The target is a TetR family transcriptional regulator from Pseudomonas.

Target sequence: MRDKATALRNQMVDVMERFANENPGIPAQVLMAGLGELVVQFSVSQVGPGMTIRFLDDLREAVQRLGQAH

Starting minibinder sequence: SPSDSPLFRLPPGITDDMVYSAVIVDVMKFFIDFIEETGRENGFDVSEEIEELRRLWREMLEAFDRGDYDRVWDIADEIDELIQRVKKRWRRFQ

Folding the sequences together gives this model.
Amino acid sequence: MRDKATALRNQMVDVMERFANENPGIPAQVLMAGLGELVVQFSVSQVGPGMTIRFLDDLREAVQRLGQAH
Amino acid sequence: SPSDSPLFRLPPGITDDMVYSAVIVDVMKFFIDFIEETGRENGFDVSEEIEELRRLWREMLEAFDRGDYDRVWDIADEIDELIQRVKKRWRRFQ
């Protein structure tokens, strides 16, 4: 599991870096919107909108855990 | 490593492993909840598997809280294996 998730994450970072290099000065909010659109669309496609709300709540909790660790 | 990129640089005290492990803890909680809800909605009894999955998840959260991220991912593999067994039973149920 960890190896596949790491490989996907690294490939997505590479895509993001390439896109930013091809579009100098692109605002961070545009990059955030693109990533957010994919997360929402993929999750809604896999589990539907109701469960997607729960998924997003769980991601919020993950961010809260990072804040508590520091 | 994402934090090697300026786009993904993390503030001091937060590492890639911390972010990655925090997310898997809560992704696994989500999938346990999804399995429970889906089973309930369809009359598929997963109560025994859910008890074990939640026990494993609590252990995973405890490992995260003590900074043992390798243990977090070992437990994530155990949770995934149990989820795969539930998915096989589900296919036969349908």

Every structure and effect on binding described here was predicted by computation, not measured.

Met18Gln, in the binder's first helix, left predicted affinity essentially unchanged. The methionine had only grazed target Leu66, Ala69 and His70, and the glutamine stayed in similarly light contact with Leu66 and His70. A flexible polar side chain of similar size seemed acceptable here, but the starting design remained the current lead.

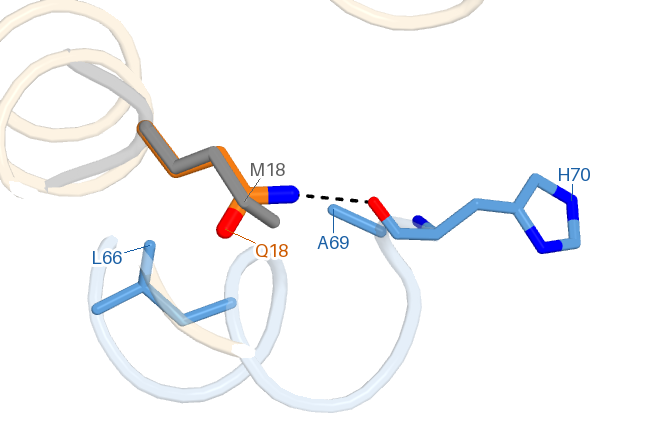
Met18Gln beside target Leu66, Ala69 and His70, with the old side chain in gray, the new one in orange and target residues in blue. In every panel, a dashed line is a polar contact in that particular model; some don't hold up in repeat predictions, and the text doesn't count them.

With Phe30Tyr, also in the first helix, predicted affinity fell. The phenylalanine had rested against target Val47, Met51 and Phe55, with a backbone hydrogen bond to Asp58. The variant could not be placed reliably on the target, so its contacts were unknown. A hydroxyl may be costly to bury against such a hydrophobic patch, and the substitution was dropped.

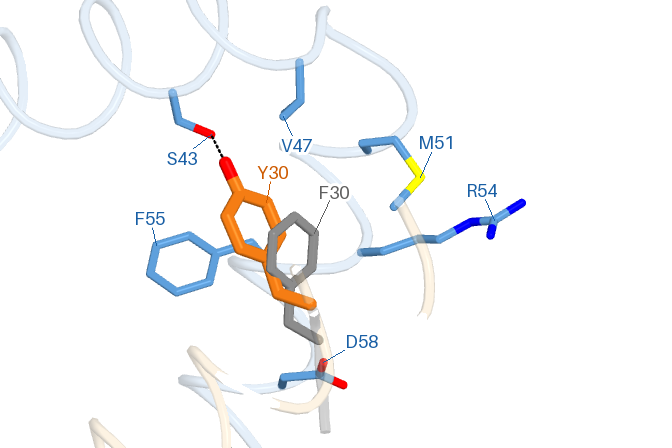
Phe30Tyr with target Ser43, Val47, Met51, Arg54, Phe55 and Asp58.

Leu7Glu, in the binder's N-terminal loop, lowered predicted affinity. The leucine had lain across target Met16, Glu17 and Ala20, whereas the variant yielded no trustworthy bound arrangement. Glutamate would give up that nonpolar contact and bring a negative charge near target Glu17, either of which could account for the loss. Leu7 stayed.

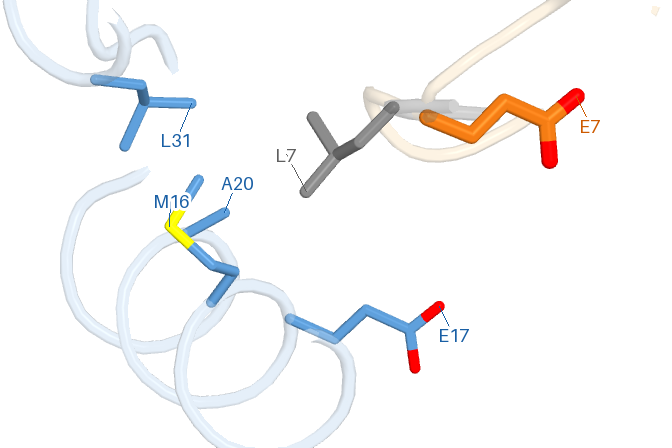
Leu7Glu with target Met16, Glu17, Ala20 and Leu31.

Asp26Tyr, in the first helix, raised predicted affinity by a large margin. The aspartate had sat against target Asp58, Glu61, Ala62 and Arg65, making a salt bridge to Arg65 and a hydrogen bond to the Ala62 backbone, but also holding its charge close to that of Glu61. Tyrosine covered the same residues without those bonds or the repulsion. A broad, neutral ring probably suited this mixed-charge surface better.

Elsewhere, binder Asp65 formed a salt bridge with target Arg65. Binder Ile14 lost contact with target His70, and the salt bridges from binder Asp17 to target Arg2 and from binder Glu37 to target Arg54 disappeared. This variant became the current lead.

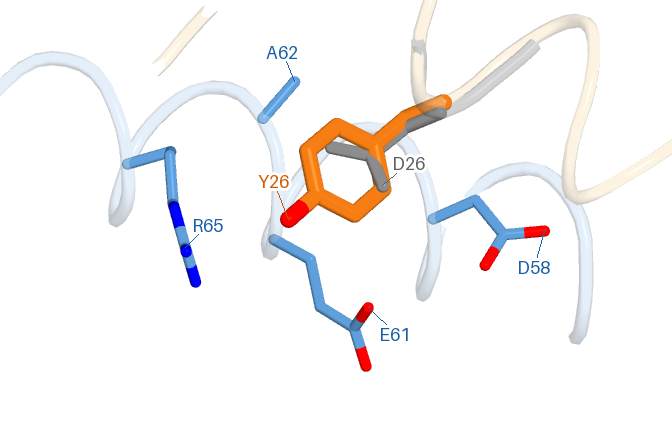
Asp26Tyr with target Asp58, Glu61, Ala62 and Arg65.

Phe93Trp, at the end of the binder's third helix, made no appreciable difference to predicted affinity. Neither ring kept any consistent contact with the target, so the extra aromatic surface had nothing to act on. The current lead was retained.

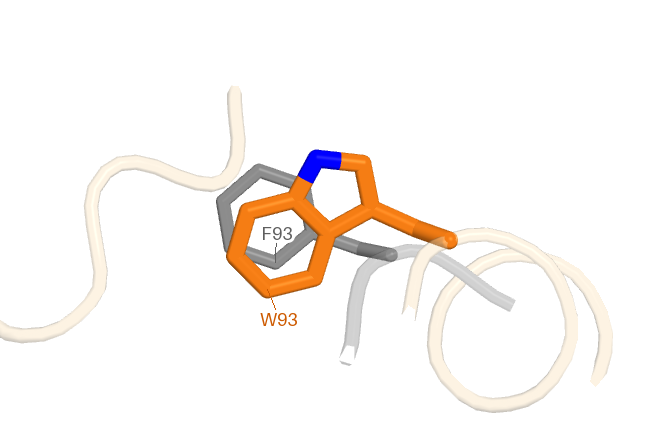
Phe93Trp, with no target residue near enough to be drawn.

Predicted affinity held level with Ser5Asn in the N-terminal loop. The serine had nestled against target Glu17 and hydrogen-bonded to it, while the asparagine only brushed Val13 and Glu17. Binder Leu7 also lost its contacts with target Met16 and Glu17. That these losses cost so little suggested some latitude in how the loop sat, although the substitution was not adopted.

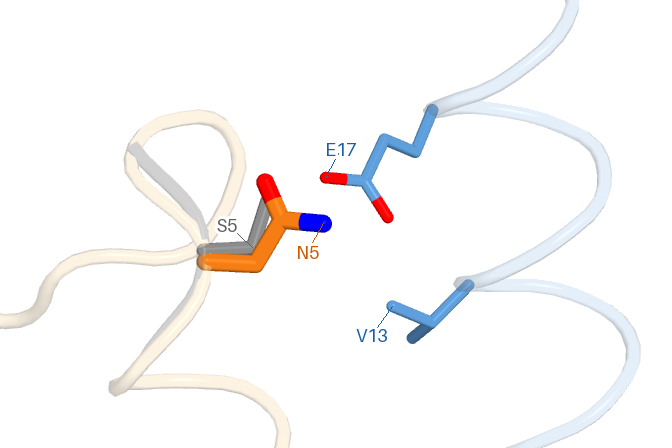
Ser5Asn with target Val13 and Glu17.

Val23Lys, in the first helix, brought a fall in predicted affinity. The valine had been in faint contact with target Leu59 and Ala62, and the lysine instead just reached target Ala5. Such light contacts did not explain the result well, though a long, charged side chain may have been a poor fit in these nonpolar surroundings. Val23 was kept.

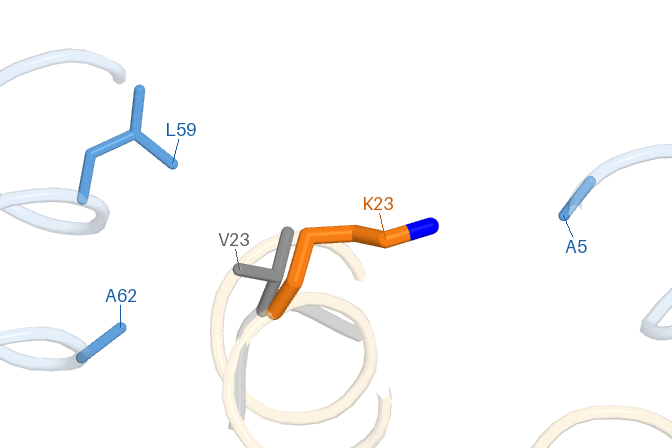
Val23Lys with target Ala5, Leu59 and Ala62.

Predicted affinity fell steeply with Tyr26Lys. Like the tyrosine, the lysine lay against target Asp58, Glu61 and Ala62, and it added a salt bridge to Glu61, but the contact with Arg65 was gone. Binder Glu37 also regained its salt bridge to target Arg54. These ion pairs apparently could not replace the ring, and a positive charge may have been unwelcome near target Arg65. The variant was set aside.

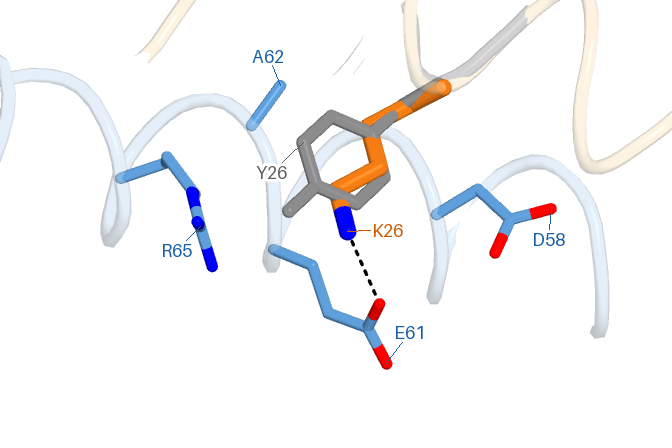
Tyr26Lys with target Asp58, Glu61, Ala62 and Arg65.

Tyr26His lowered predicted affinity, though less than lysine had. Histidine preserved the contacts with target Asp58, Glu61 and Ala62 and replaced tyrosine's packing against Arg65 with a hydrogen bond. The salt bridge between binder Glu37 and target Arg54 again returned. Taken with aspartate and lysine, this smaller, more polar ring suggested that broad, uncharged coverage mattered more here than individual polar bonds. Tyr26 stayed in the current lead.

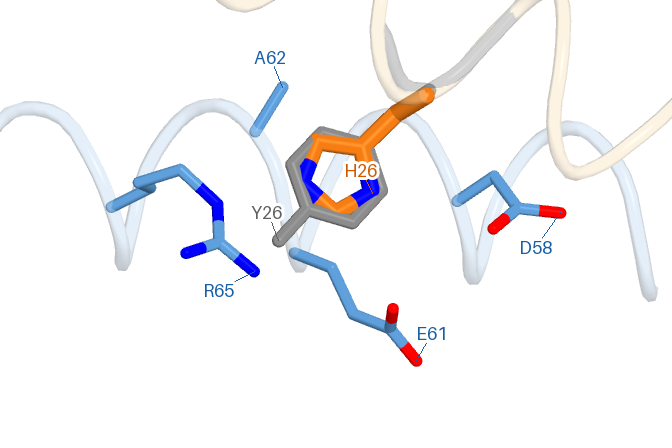
Tyr26His with target Asp58, Glu61, Ala62 and Arg65.

Asp80Glu, in the third helix, left predicted affinity about where it was. Both side chains leaned against Met1 at the target's N-terminus. The added methylene preserved the charge and found no new partner, and the substitution was not carried forward.

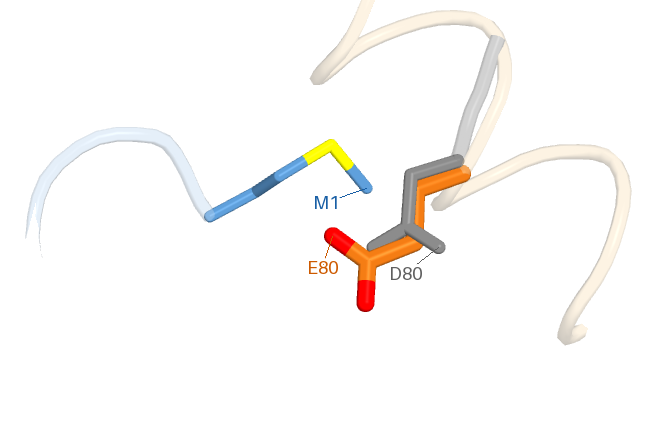
Asp80Glu with target Met1.

For Asp70Glu, earlier in the same helix, predicted affinity neither rose nor fell noticeably. Glutamate maintained the salt bridge that aspartate had made with target Arg2, although binder Trp73 lost contact with target Met1. The flexible arginine seemed able to pair with an acid of either length. The current lead kept Asp70.

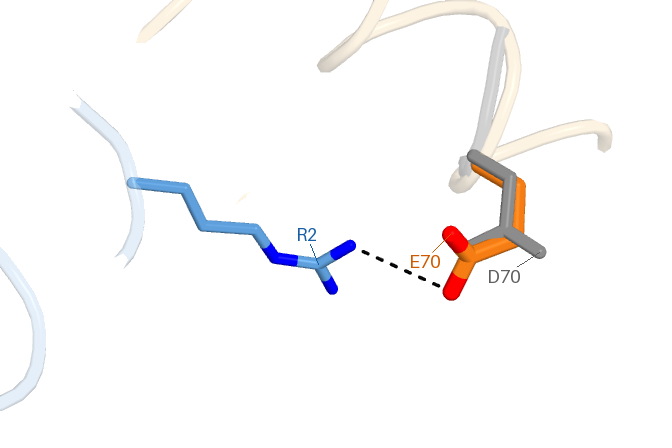
Asp70Glu with target Arg2.

With Tyr20Gln, in the first helix, predicted affinity rose. The tyrosine had rested against target Arg9, whereas the glutamine formed hydrogen bonds with target Arg2 and Thr6. Binder Asp17 also recovered its salt bridge to Arg2. A slimmer side chain able to donate and accept hydrogen bonds probably matched this polar stretch of target helix better than a ring did. This variant, which also carried Tyr26, became the current lead.

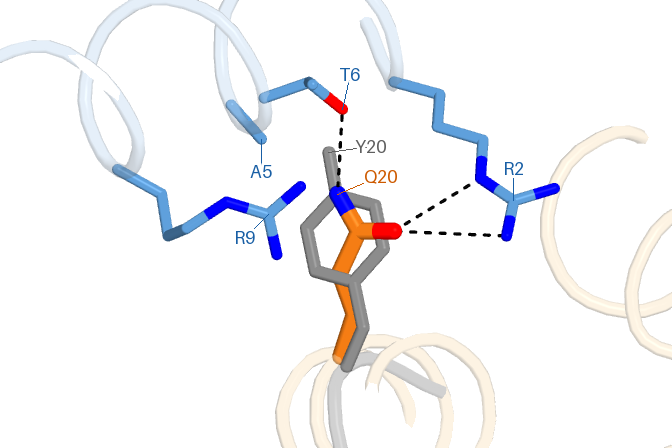
Tyr20Gln with target Arg2, Ala5, Thr6 and Arg9.

Lys29Glu, a charge reversal in the first helix, caused predicted affinity to fall. The lysine had formed salt bridges with target Asp58 and Glu61. Glutamate lost them and placed its own negative charge near Asp58, so the likely cause was attraction turning into repulsion. Lys29 was retained.

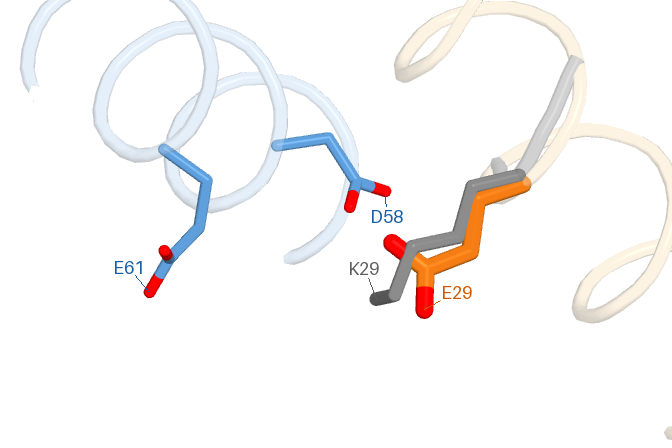
Lys29Glu with target Asp58 and Glu61.

Tyr69Trp, in the third helix, had no clear effect on predicted affinity. The tyrosine had only skimmed target Arg2, and the tryptophan did the same. The position appeared too peripheral for a larger ring to add useful contact, and the current lead stood.

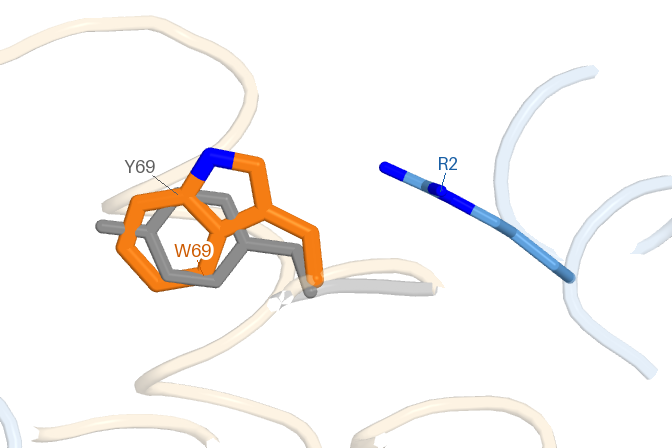
Tyr69Trp with target Arg2.

Predicted affinity stayed much the same with Phe34Tyr in the first helix. Both rings sat against target Val47 and Met51. The same substitution had been unfavorable one turn away at binder position 30, so position 34 perhaps lay nearer the rim of the hydrophobic patch, where a hydroxyl could reach solvent. Phe34 was left in place.

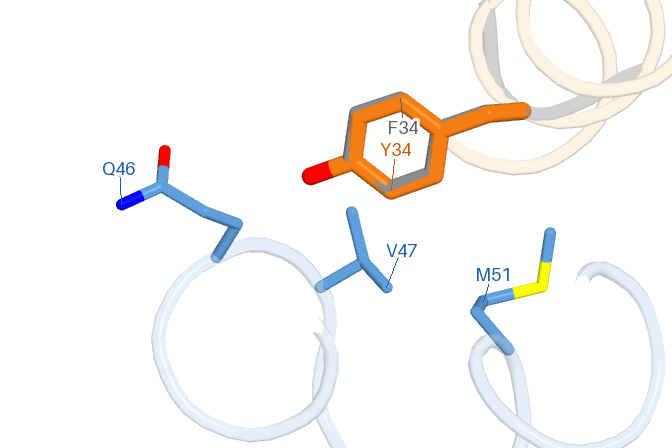
Phe34Tyr with target Gln46, Val47 and Met51.

Met18Phe produced a large fall in predicted affinity. In the current lead the methionine rested against target Ala69, and the phenylalanine touched both Leu66 and Ala69. Around target Arg65, binder Tyr26 gained a hydrogen bond while binder Phe64 lost its contact. These changes did not readily explain so large a loss. Since flexible glutamine had been tolerated here in the starting design, the rigid, bulky ring may have disturbed how the binder sat along the target's C-terminal helix. The substitution was rejected.

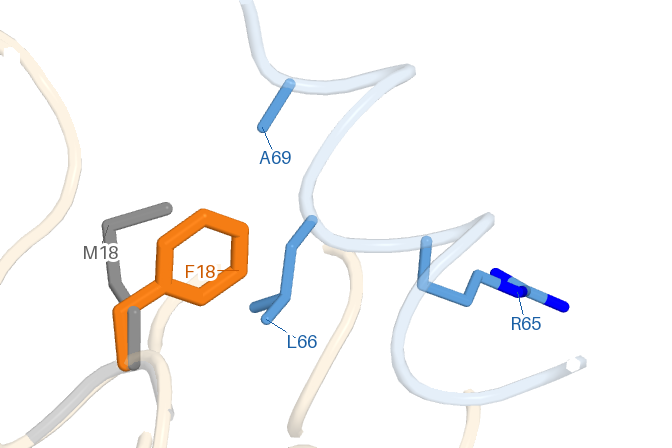
Met18Phe with target Arg65, Leu66 and Ala69.

The best design overall was Tyr20Gln/Asp26Tyr, with a confidently modelled interface and a predicted affinity far above that of the starting design.

Final sequence: SPSDSPLFRLPPGITDDMVQSAVIVYVMKFFIDFIEETGRENGFDVSEEIEELRRLWREMLEAFDRGDYDRVWDIADEIDELIQRVKKRWRRFQ

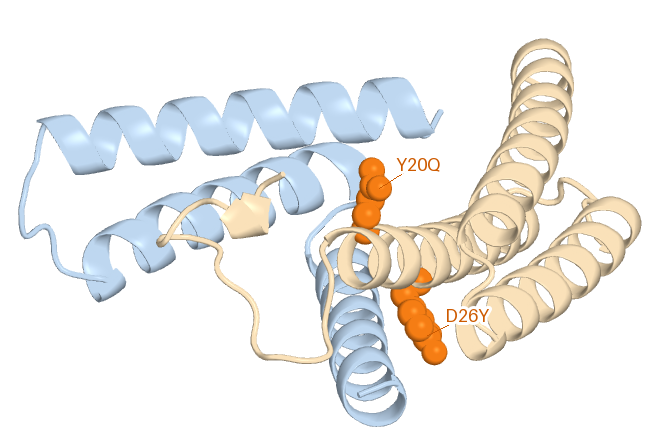
The final complex, with the target in pale blue, the binder in pale orange and the side chains of Tyr20Gln/Asp26Tyr as orange spheres.

The predictions favored a binder whose first helix carried much of the interface. Position 26 did best with a large, neutral aromatic side chain over target Asp58, Glu61 and Ala62, where tyrosine outperformed aspartate, lysine and histidine. A positive charge was favored at position 29 instead, pairing with target Asp58 and Glu61. Position 30 preferred phenylalanine against target Val47, Met51 and Phe55, while position 34 accepted phenylalanine or tyrosine. At position 20, glutamine hydrogen-bonding to target Arg2 and Thr6 was preferred to tyrosine. Beyond that helix, the predictions favored leucine at binder position 7, against target Met16 and Ala20, and accepted either acid at position 70 opposite target Arg2.

The features to avoid, on these predictions, were negative charge at binder positions 7 and 29, either charge at 26, lysine at 23, a ring hydroxyl at 30 and a bulky ring at 18. Conservative substitutions at binder positions 5, 69, 80 and 93 offered no predicted gain. Extra salt bridges or contacts did not by themselves raise predicted affinity, which seemed to depend more on how well each side chain's size and polarity fitted its patch of the target.